Design review: a three-helix-side minibinder against a DUF7831 domain

The target is a DUF7831 domain-containing protein from bacteria; the sequence used may be only one domain of it. The binder is a minibinder of 93 residues, mostly helical, with a loop near its C-terminal end. Structures and outcomes alike are computed from modelled complexes of the two chains; nothing here is measured.

Target sequence: MPVEYVARYSREEIRSHPQALYVFGDNFVERGLGGQAAAARGEPNAVGIATKRAPSLVTNAFLTDADLARLQQHATPALDRLREHLAAGGTVVMPADGIGTGLAQMPDRAPACWRWLCDQLARLGIENPKGAL
Starting binder sequence: VDDVNFDDEDSVEEFYEALKDKSQDEIMELFKESLDRVSTAQQYANLFYVISLALSDENLLKALKSFRRKMSREDFKQFVKEEGVDRSFVPWR

Structure prediction before any mutation:
Amino acid sequence: MPVEYVARYSREEIRSHPQALYVFGDNFVERGLGGQAAAARGEPNAVGIATKRAPSLVTNAFLTDADLARLQQHATPALDRLREHLAAGGTVVMPADGIGTGLAQMPDRAPACWRWLCDQLARLGIENPKGAL
Amino acid sequence: VDDVNFDDEDSVEEFYEALKDKSQDEIMELFKESLDRVSTAQQYANLFYVISLALSDENLLKALKSFRRKMSREDFKQFVKEEGVDRSFVPWR
Repeated sequence: MPVEYVARYSREEIRSHPQALYVFGDNFVERGLGGQAAAARGEPNAVGIATKRAPSLVTNAFLTDADLARLQQHATPALDRLREHLAAGGTVVMPADGIGTGLAQMPDRAPACWRWLCDQLARLGIENPKGAL
Repeated sequence: VDDVNFDDEDSVEEFYEALKDKSQDEIMELFKESLDRVSTAQQYANLFYVISLALSDENLLKALKSFRRKMSREDFKQFVKEEGVDRSFVPWR
């Protein structure tokens, strides 16, 4: 399967599949242990895509559509890596609940960023969240 | 993790680094212990900083309720304002 969906990552799972790329929701400062980052951050086969500015529940930590260019700049290397990996026949693993969903609230706070991100993932054959297409 | 000085930024960063290999449940227990030991606005701010890095958003919501229970209503309102906690997450009721 070129794209697989998993409900919850473990660091053991990620390390057991070094040939698969695991996507996780990240932030512009690339810090924190929340969510999928708890298992993924620091692993060589993990790929982060920012869905927030920073870890926190403060207003300034959330993306808005003013961040669109910054999101595009942050995400493009990750999306390029995913594209190349899939083209080579490699497996990409996504959180089944998606990235930017839940308490990141991208659909509500940053609808243009959300549409752009989901469109970019869809062009790779990746559903965000699983079942969105 | 035992001797965190919540008035010292270096001590707070060392605390965060020590949390990297701990489960969310372990981090929540250490948070509760830390909350019992702090009392000033600066200490609350520094504790909130580290748990914002360390906890999942779901657990961070629970932690906000713990801050609310620890503080007076007026102190909690000031804390929320000063930290900039988004209104949608503030547990007023």

The site on the target is mostly loop. One stretch runs from R31 to G35, another from P55 to V58, and K52, F62, L103 to Q105 and R109 complete it, with T59. It mixes positive charge (R31, K52, R109) with a greasy patch centred on L57, F62 and L103.

In the starting model, binder helix 1 faces the first stretch: E13 forms a salt bridge with R31, and Y16 and K20 lie against L33. Helix 3 adds F48 on V58, Y49 and L53 at R31, and S52 at S56. Helix 4 places D57, L60 and L61 around the target's L57. The C-terminal loop pairs its backbone with T59 and L57 through G84 and D86, sets D86 against R109, and rests F89 on L57 and F62. Each step below is made on the current lead, which at first is this starting design.

1. The first edit is L53Q, in helix 3. L53 rests on the target's R31 and P55, and its backbone hydrogen-bonds with that of L33. It seems that the L53Q variant binds the target far less strongly than the current lead, by prediction, so the start stays in place. The model gives no dependable position for Q53. A polar side chain probably suits this nonpolar contact poorly.

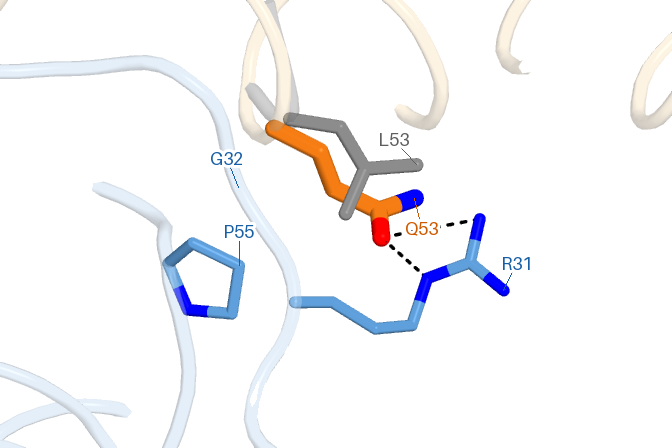
Close-up of L53Q, with the old side chain in gray, the new one in orange and the target's R31, G32 and P55 in blue. Dashes in these pictures mark polar contacts in a single prediction; only those that persist from model to model count as bonds in the text.

2. This step joins E83P/G84F/V85Y/F89N, around the C-terminal loop. G84 shares a backbone hydrogen bond with T59, F89 rests on L57 and F62, and E83 and V85 make only slight contact. With the four edits in the binder, predicted affinity is much decreased relative to the current lead, which is kept. No trustworthy interface emerges. Losing the aromatic ring at 89 may contribute, but the edits cannot be separated.

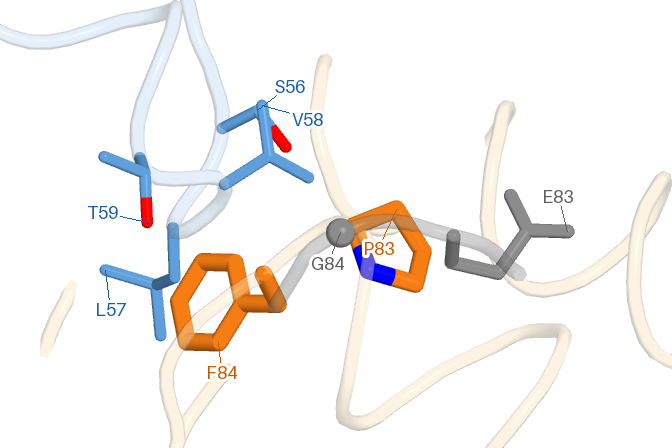
Close-up of G84F and E83P, laid onto the earlier design's pose, near the target's S56, L57, V58 and T59.

3. Here the edits are Y16H/Q24R/L55F/L61A. Y16 lies against R31 and L33 and its side chain hydrogen-bonds to the backbone of G32; L61 covers the target's L57; Q24 and L55 sit at the margins, near L33 and G34. The predicted effect on target engagement is a large reduction relative to the current lead, which does not change. The new contacts cannot be read with confidence. Alanine's smaller size at 61 could leave L57 less covered, though any of the four edits might be responsible.

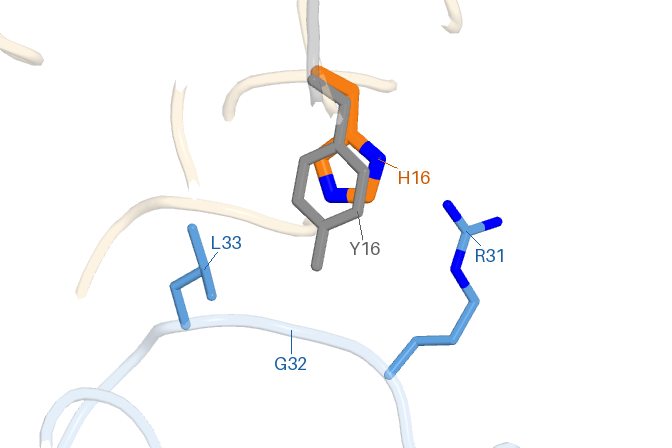
Close-up of Y16H, laid onto the earlier design's pose, near the target's R31, G32 and L33.

4. The edit is L61P, in helix 4, where L61 packs against the target's L57. L61P in the binder is likely a much poorer binder than the current lead, according to the model, and is not carried forward. P61 has no reliable placement. Proline tends to disrupt a helix, which is a plausible reason.

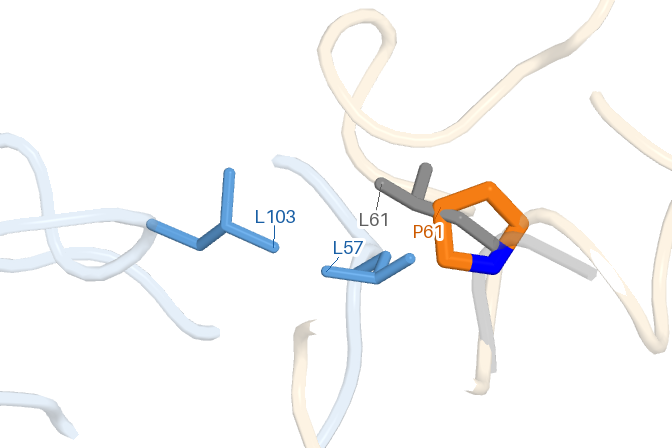
Close-up of L61P, laid onto the earlier design's pose, near the target's L57 and L103.

5. The edit is E13F, in helix 1, where E13 holds a salt bridge with the target's R31. It seems that the E13F variant binds far less strongly than the current lead, again by prediction, and the start remains the lead. The model does not settle on contacts for F13. Phenylalanine has no negative charge to offer R31, which likely matters.

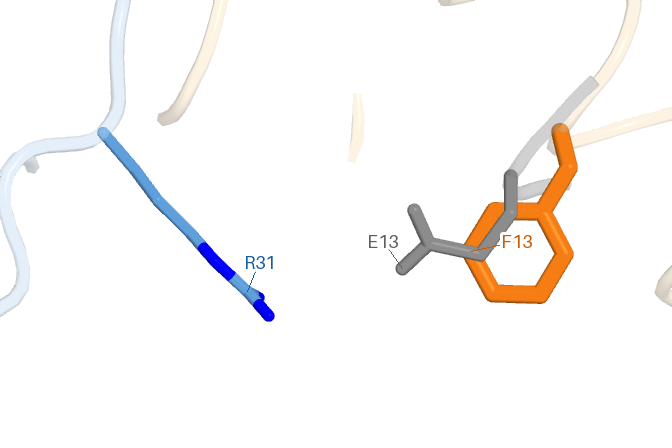
Close-up of E13F beside the target's R31.

6. This step combines F48Q/L61F/L64V/F89H. F48 sits on V58, L61 on the target's L57, F89 on L57 and F62, and L64 only grazes L57. Predicted affinity for the variant is greatly decreased relative to the current lead, so none of the edits is kept. The interface is not resolved well enough to describe. F48Q and F89H both put more polar groups against nonpolar residues, a possible cause that this combination cannot confirm.

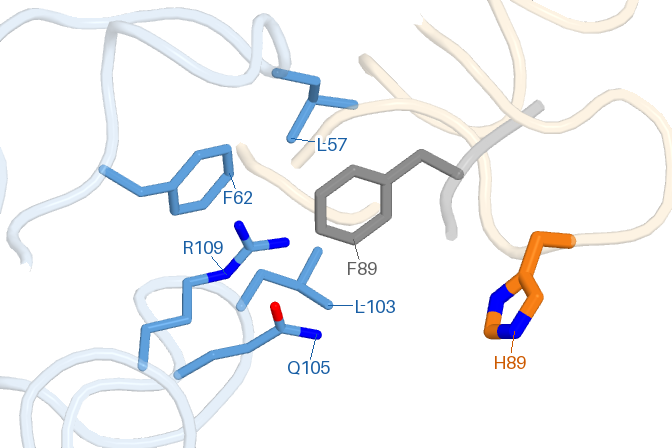
Close-up of F89H, laid onto the earlier design's pose, near the target's L57, F62, L103, Q105 and R109.

7. The edit is F89E, in the C-terminal loop, where F89 covers the target's L57 and F62. The modelled effect on target engagement is strongly reduced relative to the current lead, which stays. E89 has no confident position. A negative charge is probably a poor replacement for an aromatic ring over this greasy patch.

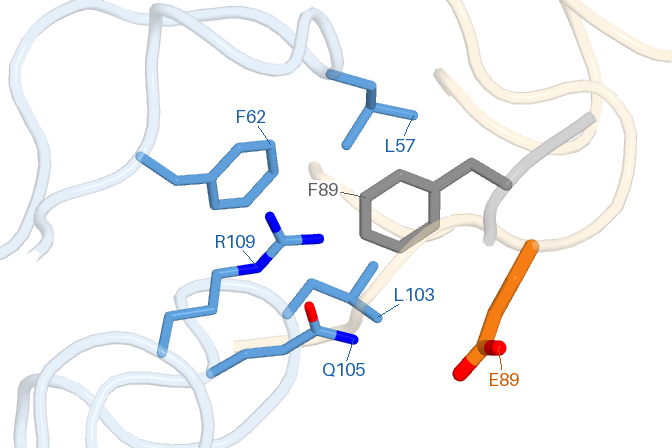
Close-up of F89E, laid onto the earlier design's pose, near the target's L57, F62, L103, Q105 and R109.

8. The edits are E13V/Y16H/F48M/A54F. E13 pairs with R31, Y16 touches R31, G32 and L33, F48 rests on V58, and A54 lies at the edge of L33. The combination is likely a far poorer binder than the current lead, as predicted, and is dropped. No contacts can be assigned reliably. Valine cannot replace the charge of E13, which may be part of the problem, but the group hides each edit's share.

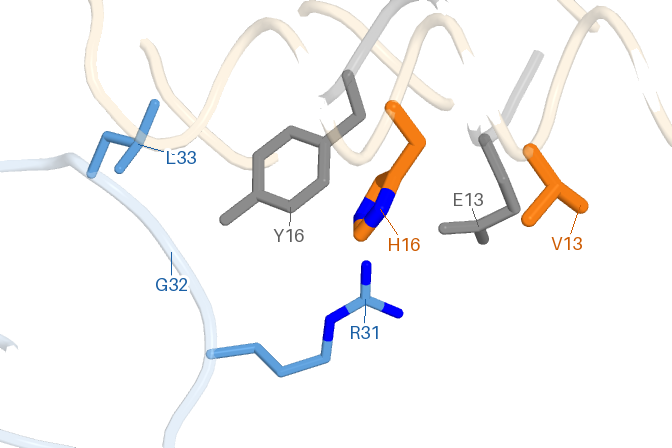
Close-up of Y16H and E13V, laid onto the earlier design's pose, near the target's R31, G32 and L33.

9. The edit is D57P, in helix 4. D57 forms a salt bridge with the target's K52 and also touches L57 and L103. It seems that the D57P variant binds much less strongly than the current lead, by prediction, and the start is retained. P57 is not placed with any certainty. Proline's rigid backbone may be hard to accommodate here.

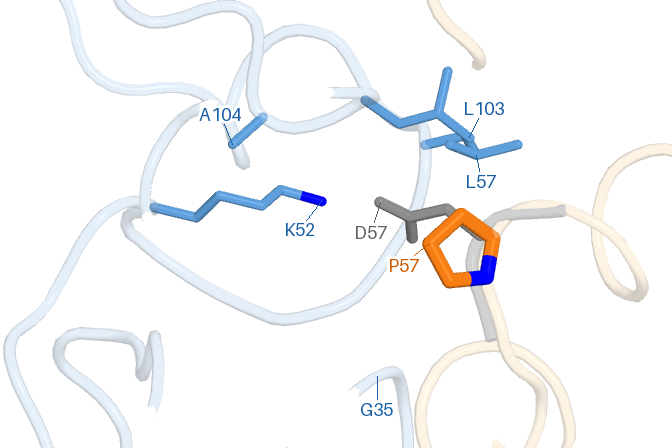
Close-up of D57P near the target's G35, K52, L57, L103 and A104.

10. The edit is L60Q, also in helix 4, where L60 packs against the target's S56 and L57. With Q60 in the binder, predicted affinity is increased relative to the current lead, and this variant becomes the new lead. The Q60 side chain hydrogen-bonds to the backbone of P55 and still touches L57. F89 gains contact with L103, while Y16 loses its contact with R31 and its bond to G32. A side chain that is polar yet long enough to keep touching L57 probably suits this mixed spot.

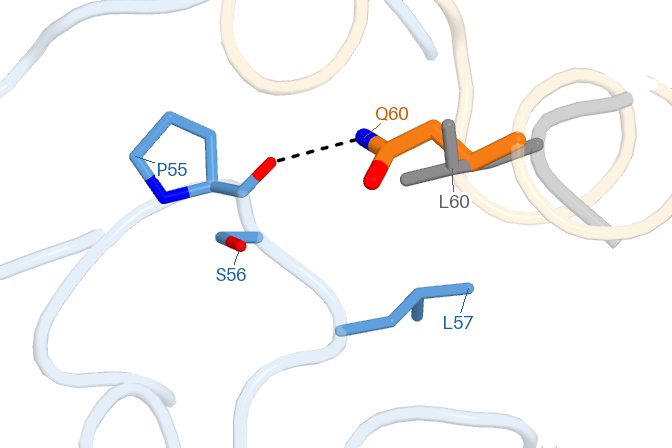
Close-up of L60Q near the target's P55, S56 and L57.

11. The edit is D57W. In the current lead, D57 pairs with the target's K52 and touches L57 and L103. Modelled target engagement is reduced relative to the current lead, so D57 stays. W57 keeps only L103; elsewhere, Y16 loses L33 and S52 loses its hydrogen bond to S56. Tryptophan's bulk may be more than this position can take.

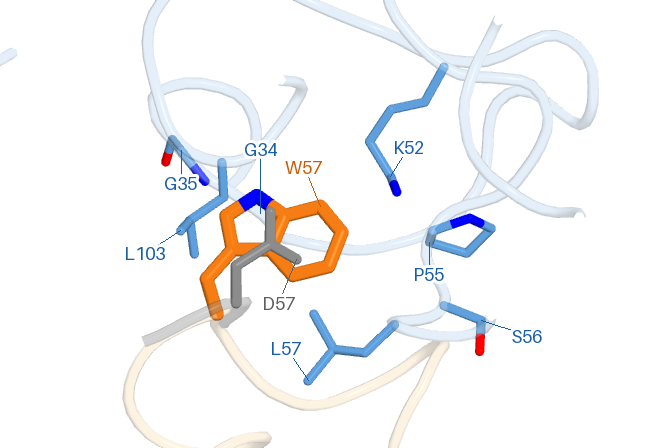
Close-up of D57W near the target's G34, G35, K52, P55, S56, L57 and L103.

12. The edit is F89M, where F89 now covers the target's L57, F62 and L103. F89M in the binder is likely on par with the current lead, as predicted, and F89 is kept. M89 touches the same three residues, and D86 adds contact with F62. Both side chains are large and nonpolar, which probably explains the near-equal result.

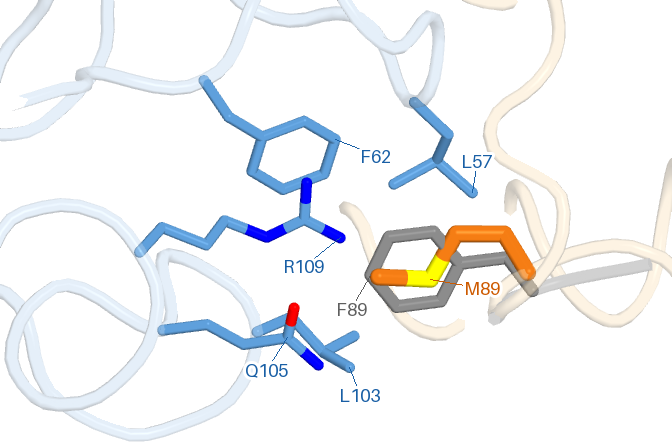
Close-up of F89M near the target's L57, F62, L103, Q105 and R109.

13. The edit is D57L, at the position that pairs with the target's K52 and touches L57 and L103. It seems that the D57L variant binds more strongly than the current lead, by prediction, and it takes over as lead. The binder's L57 gives up the salt bridge but packs against K52, S56, L57 and L103 of the target; S52 loses its hydrogen bond to S56. A nonpolar side chain of moderate size likely fits this patch well.

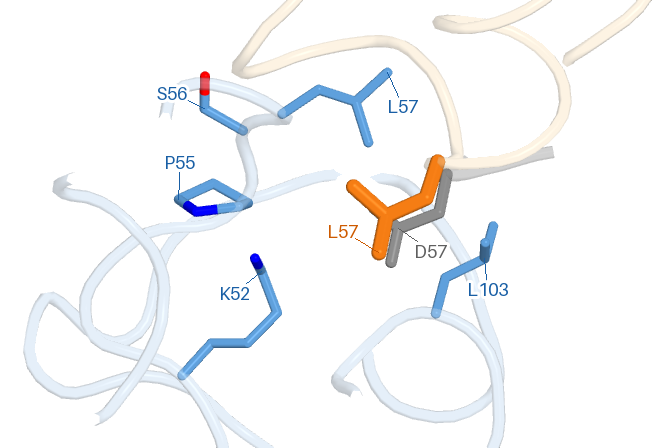
Close-up of D57L near the target's K52, P55, S56, L57 and L103.

14. The edit is S11G, in helix 1, at a position with no steady contact with the target. Predicted affinity is matched to the current lead, and S11 is retained. G11 makes no steady contact either. The hydrogen bond between the binder's S88 and the target's R109 disappears, and the contacts do not show why.

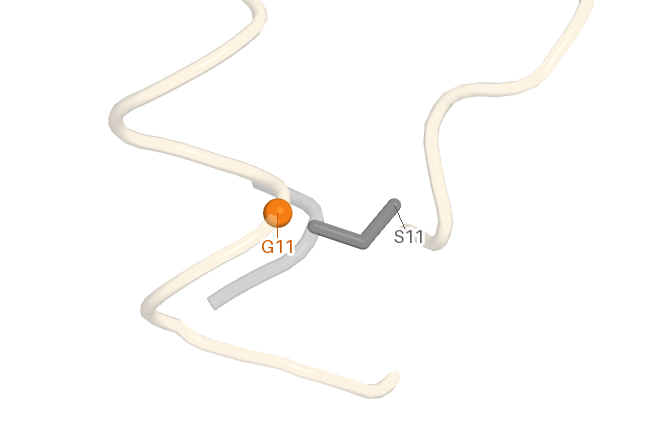
Close-up of S11G, with no target residue close enough to be drawn.

15. The edit is L57E, on the binder's L57, which packs against the target's K52, S56, L57 and L103. The predicted effect on target engagement is a reduction relative to the current lead, so leucine stays. E57 forms a salt bridge with K52 and still touches L57 and L103, but loses S56. A charge set among nonpolar neighbours may cost more than the new pairing returns.

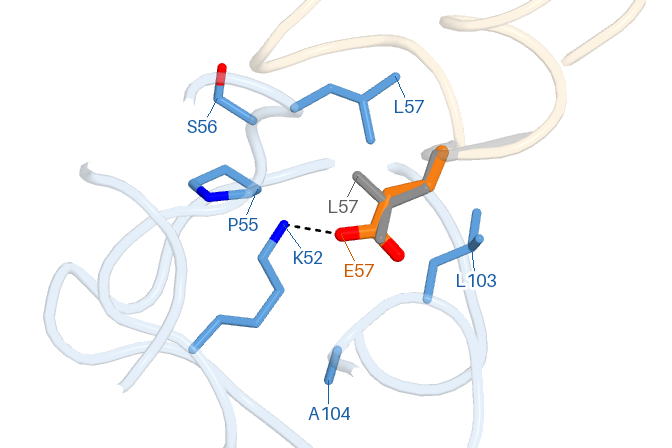
Close-up of L57E near the target's K52, P55, S56, L57, L103 and A104.

16. The edit is L57I, at the same binder position with the same four contacts. L57I in the binder is likely a poorer binder than the current lead, by the model's estimate, and is not adopted. I57 keeps S56, L57 and L103 but loses K52, and the binder's L61 loses L103. Isoleucine is just as greasy, so its different shape is the likelier reason.

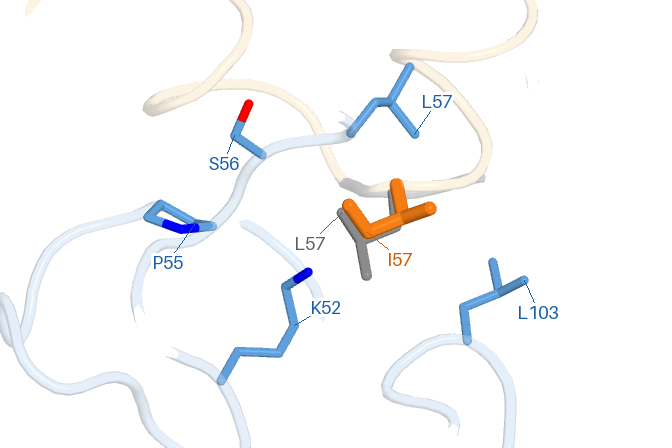
Close-up of L57I near the target's K52, P55, S56, L57 and L103.

17. The edits are K32L/L61V/S66D/S88Q. L61 packs against the target's L57 and L103, S88 hydrogen-bonds to R109, and K32 and S66 have no steady contact with the target. It seems that this variant binds more strongly than the current lead, by prediction, and it becomes the lead. V61 makes only light contact with L57 and L103, Q88 hydrogen-bonds to Q105 instead of R109, and Y49 gains a hydrogen bond to R31. The two new polar contacts may help, but the gain belongs to the group.

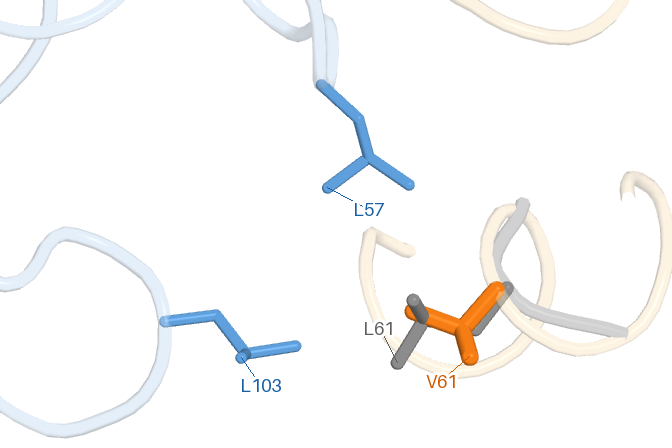
Close-up of L61V near the target's L57 and L103.

The best design overall is this last lead, which carries K32L/D57L/L60Q/L61V/S66D/S88Q relative to the start. It is predicted to bind far more strongly than the starting design, and its modelled interface is confident.

Final binder sequence: VDDVNFDDEDSVEEFYEALKDKSQDEIMELFLESLDRVSTAQQYANLFYVISLALSLENQVKALKDFRRKMSREDFKQFVKEEGVDRQFVPWR

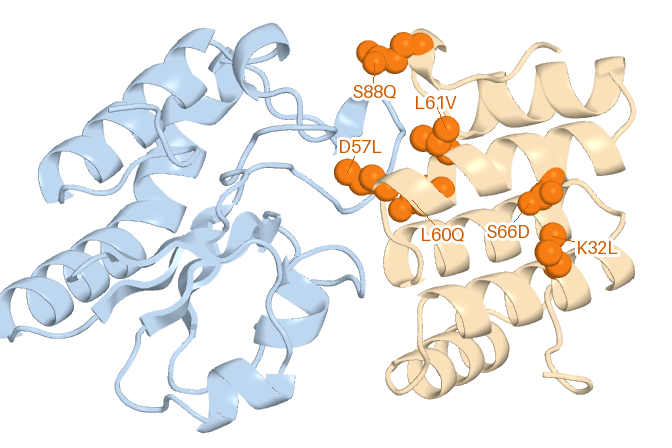
The whole final complex, with the target in pale blue, the binder in pale orange and the side chains that differ from the start as orange spheres.

What this target wants, as far as the predictions favor anything, is a greasy centre with well-placed polar contacts around it. Over the target's L57, F62 and L103, binder position 89 favors a large nonpolar side chain: phenylalanine and methionine come out about equal, and glutamate does far worse. Position 57 favors leucine, which reaches K52, S56, L57 and L103; aspartate serves less well, and tryptophan, glutamate and isoleucine each lose ground to the lead they are tried on. Position 53 favors leucine over glutamine.

Around that centre, position 13 favors glutamate opposite R31, since phenylalanine there does far worse. Position 60 favors glutamine, which reaches the backbone of P55 while still touching L57. D86, never varied, keeps its salt bridge with R109 and its contacts with T59, so it is sensible to leave alone.

Other positions are less certain. Changes at Y16, F48 and G84 appear only in groups that do far worse, so caution is reasonable but no single edit is proven harmful. At 61, valine is accepted within a favorable group, while alanine and phenylalanine appear only in unfavorable ones. The edits to avoid most clearly are proline at 57 or 61 in helix 4, a negative charge at 89, and the loss of the negative charge at 13.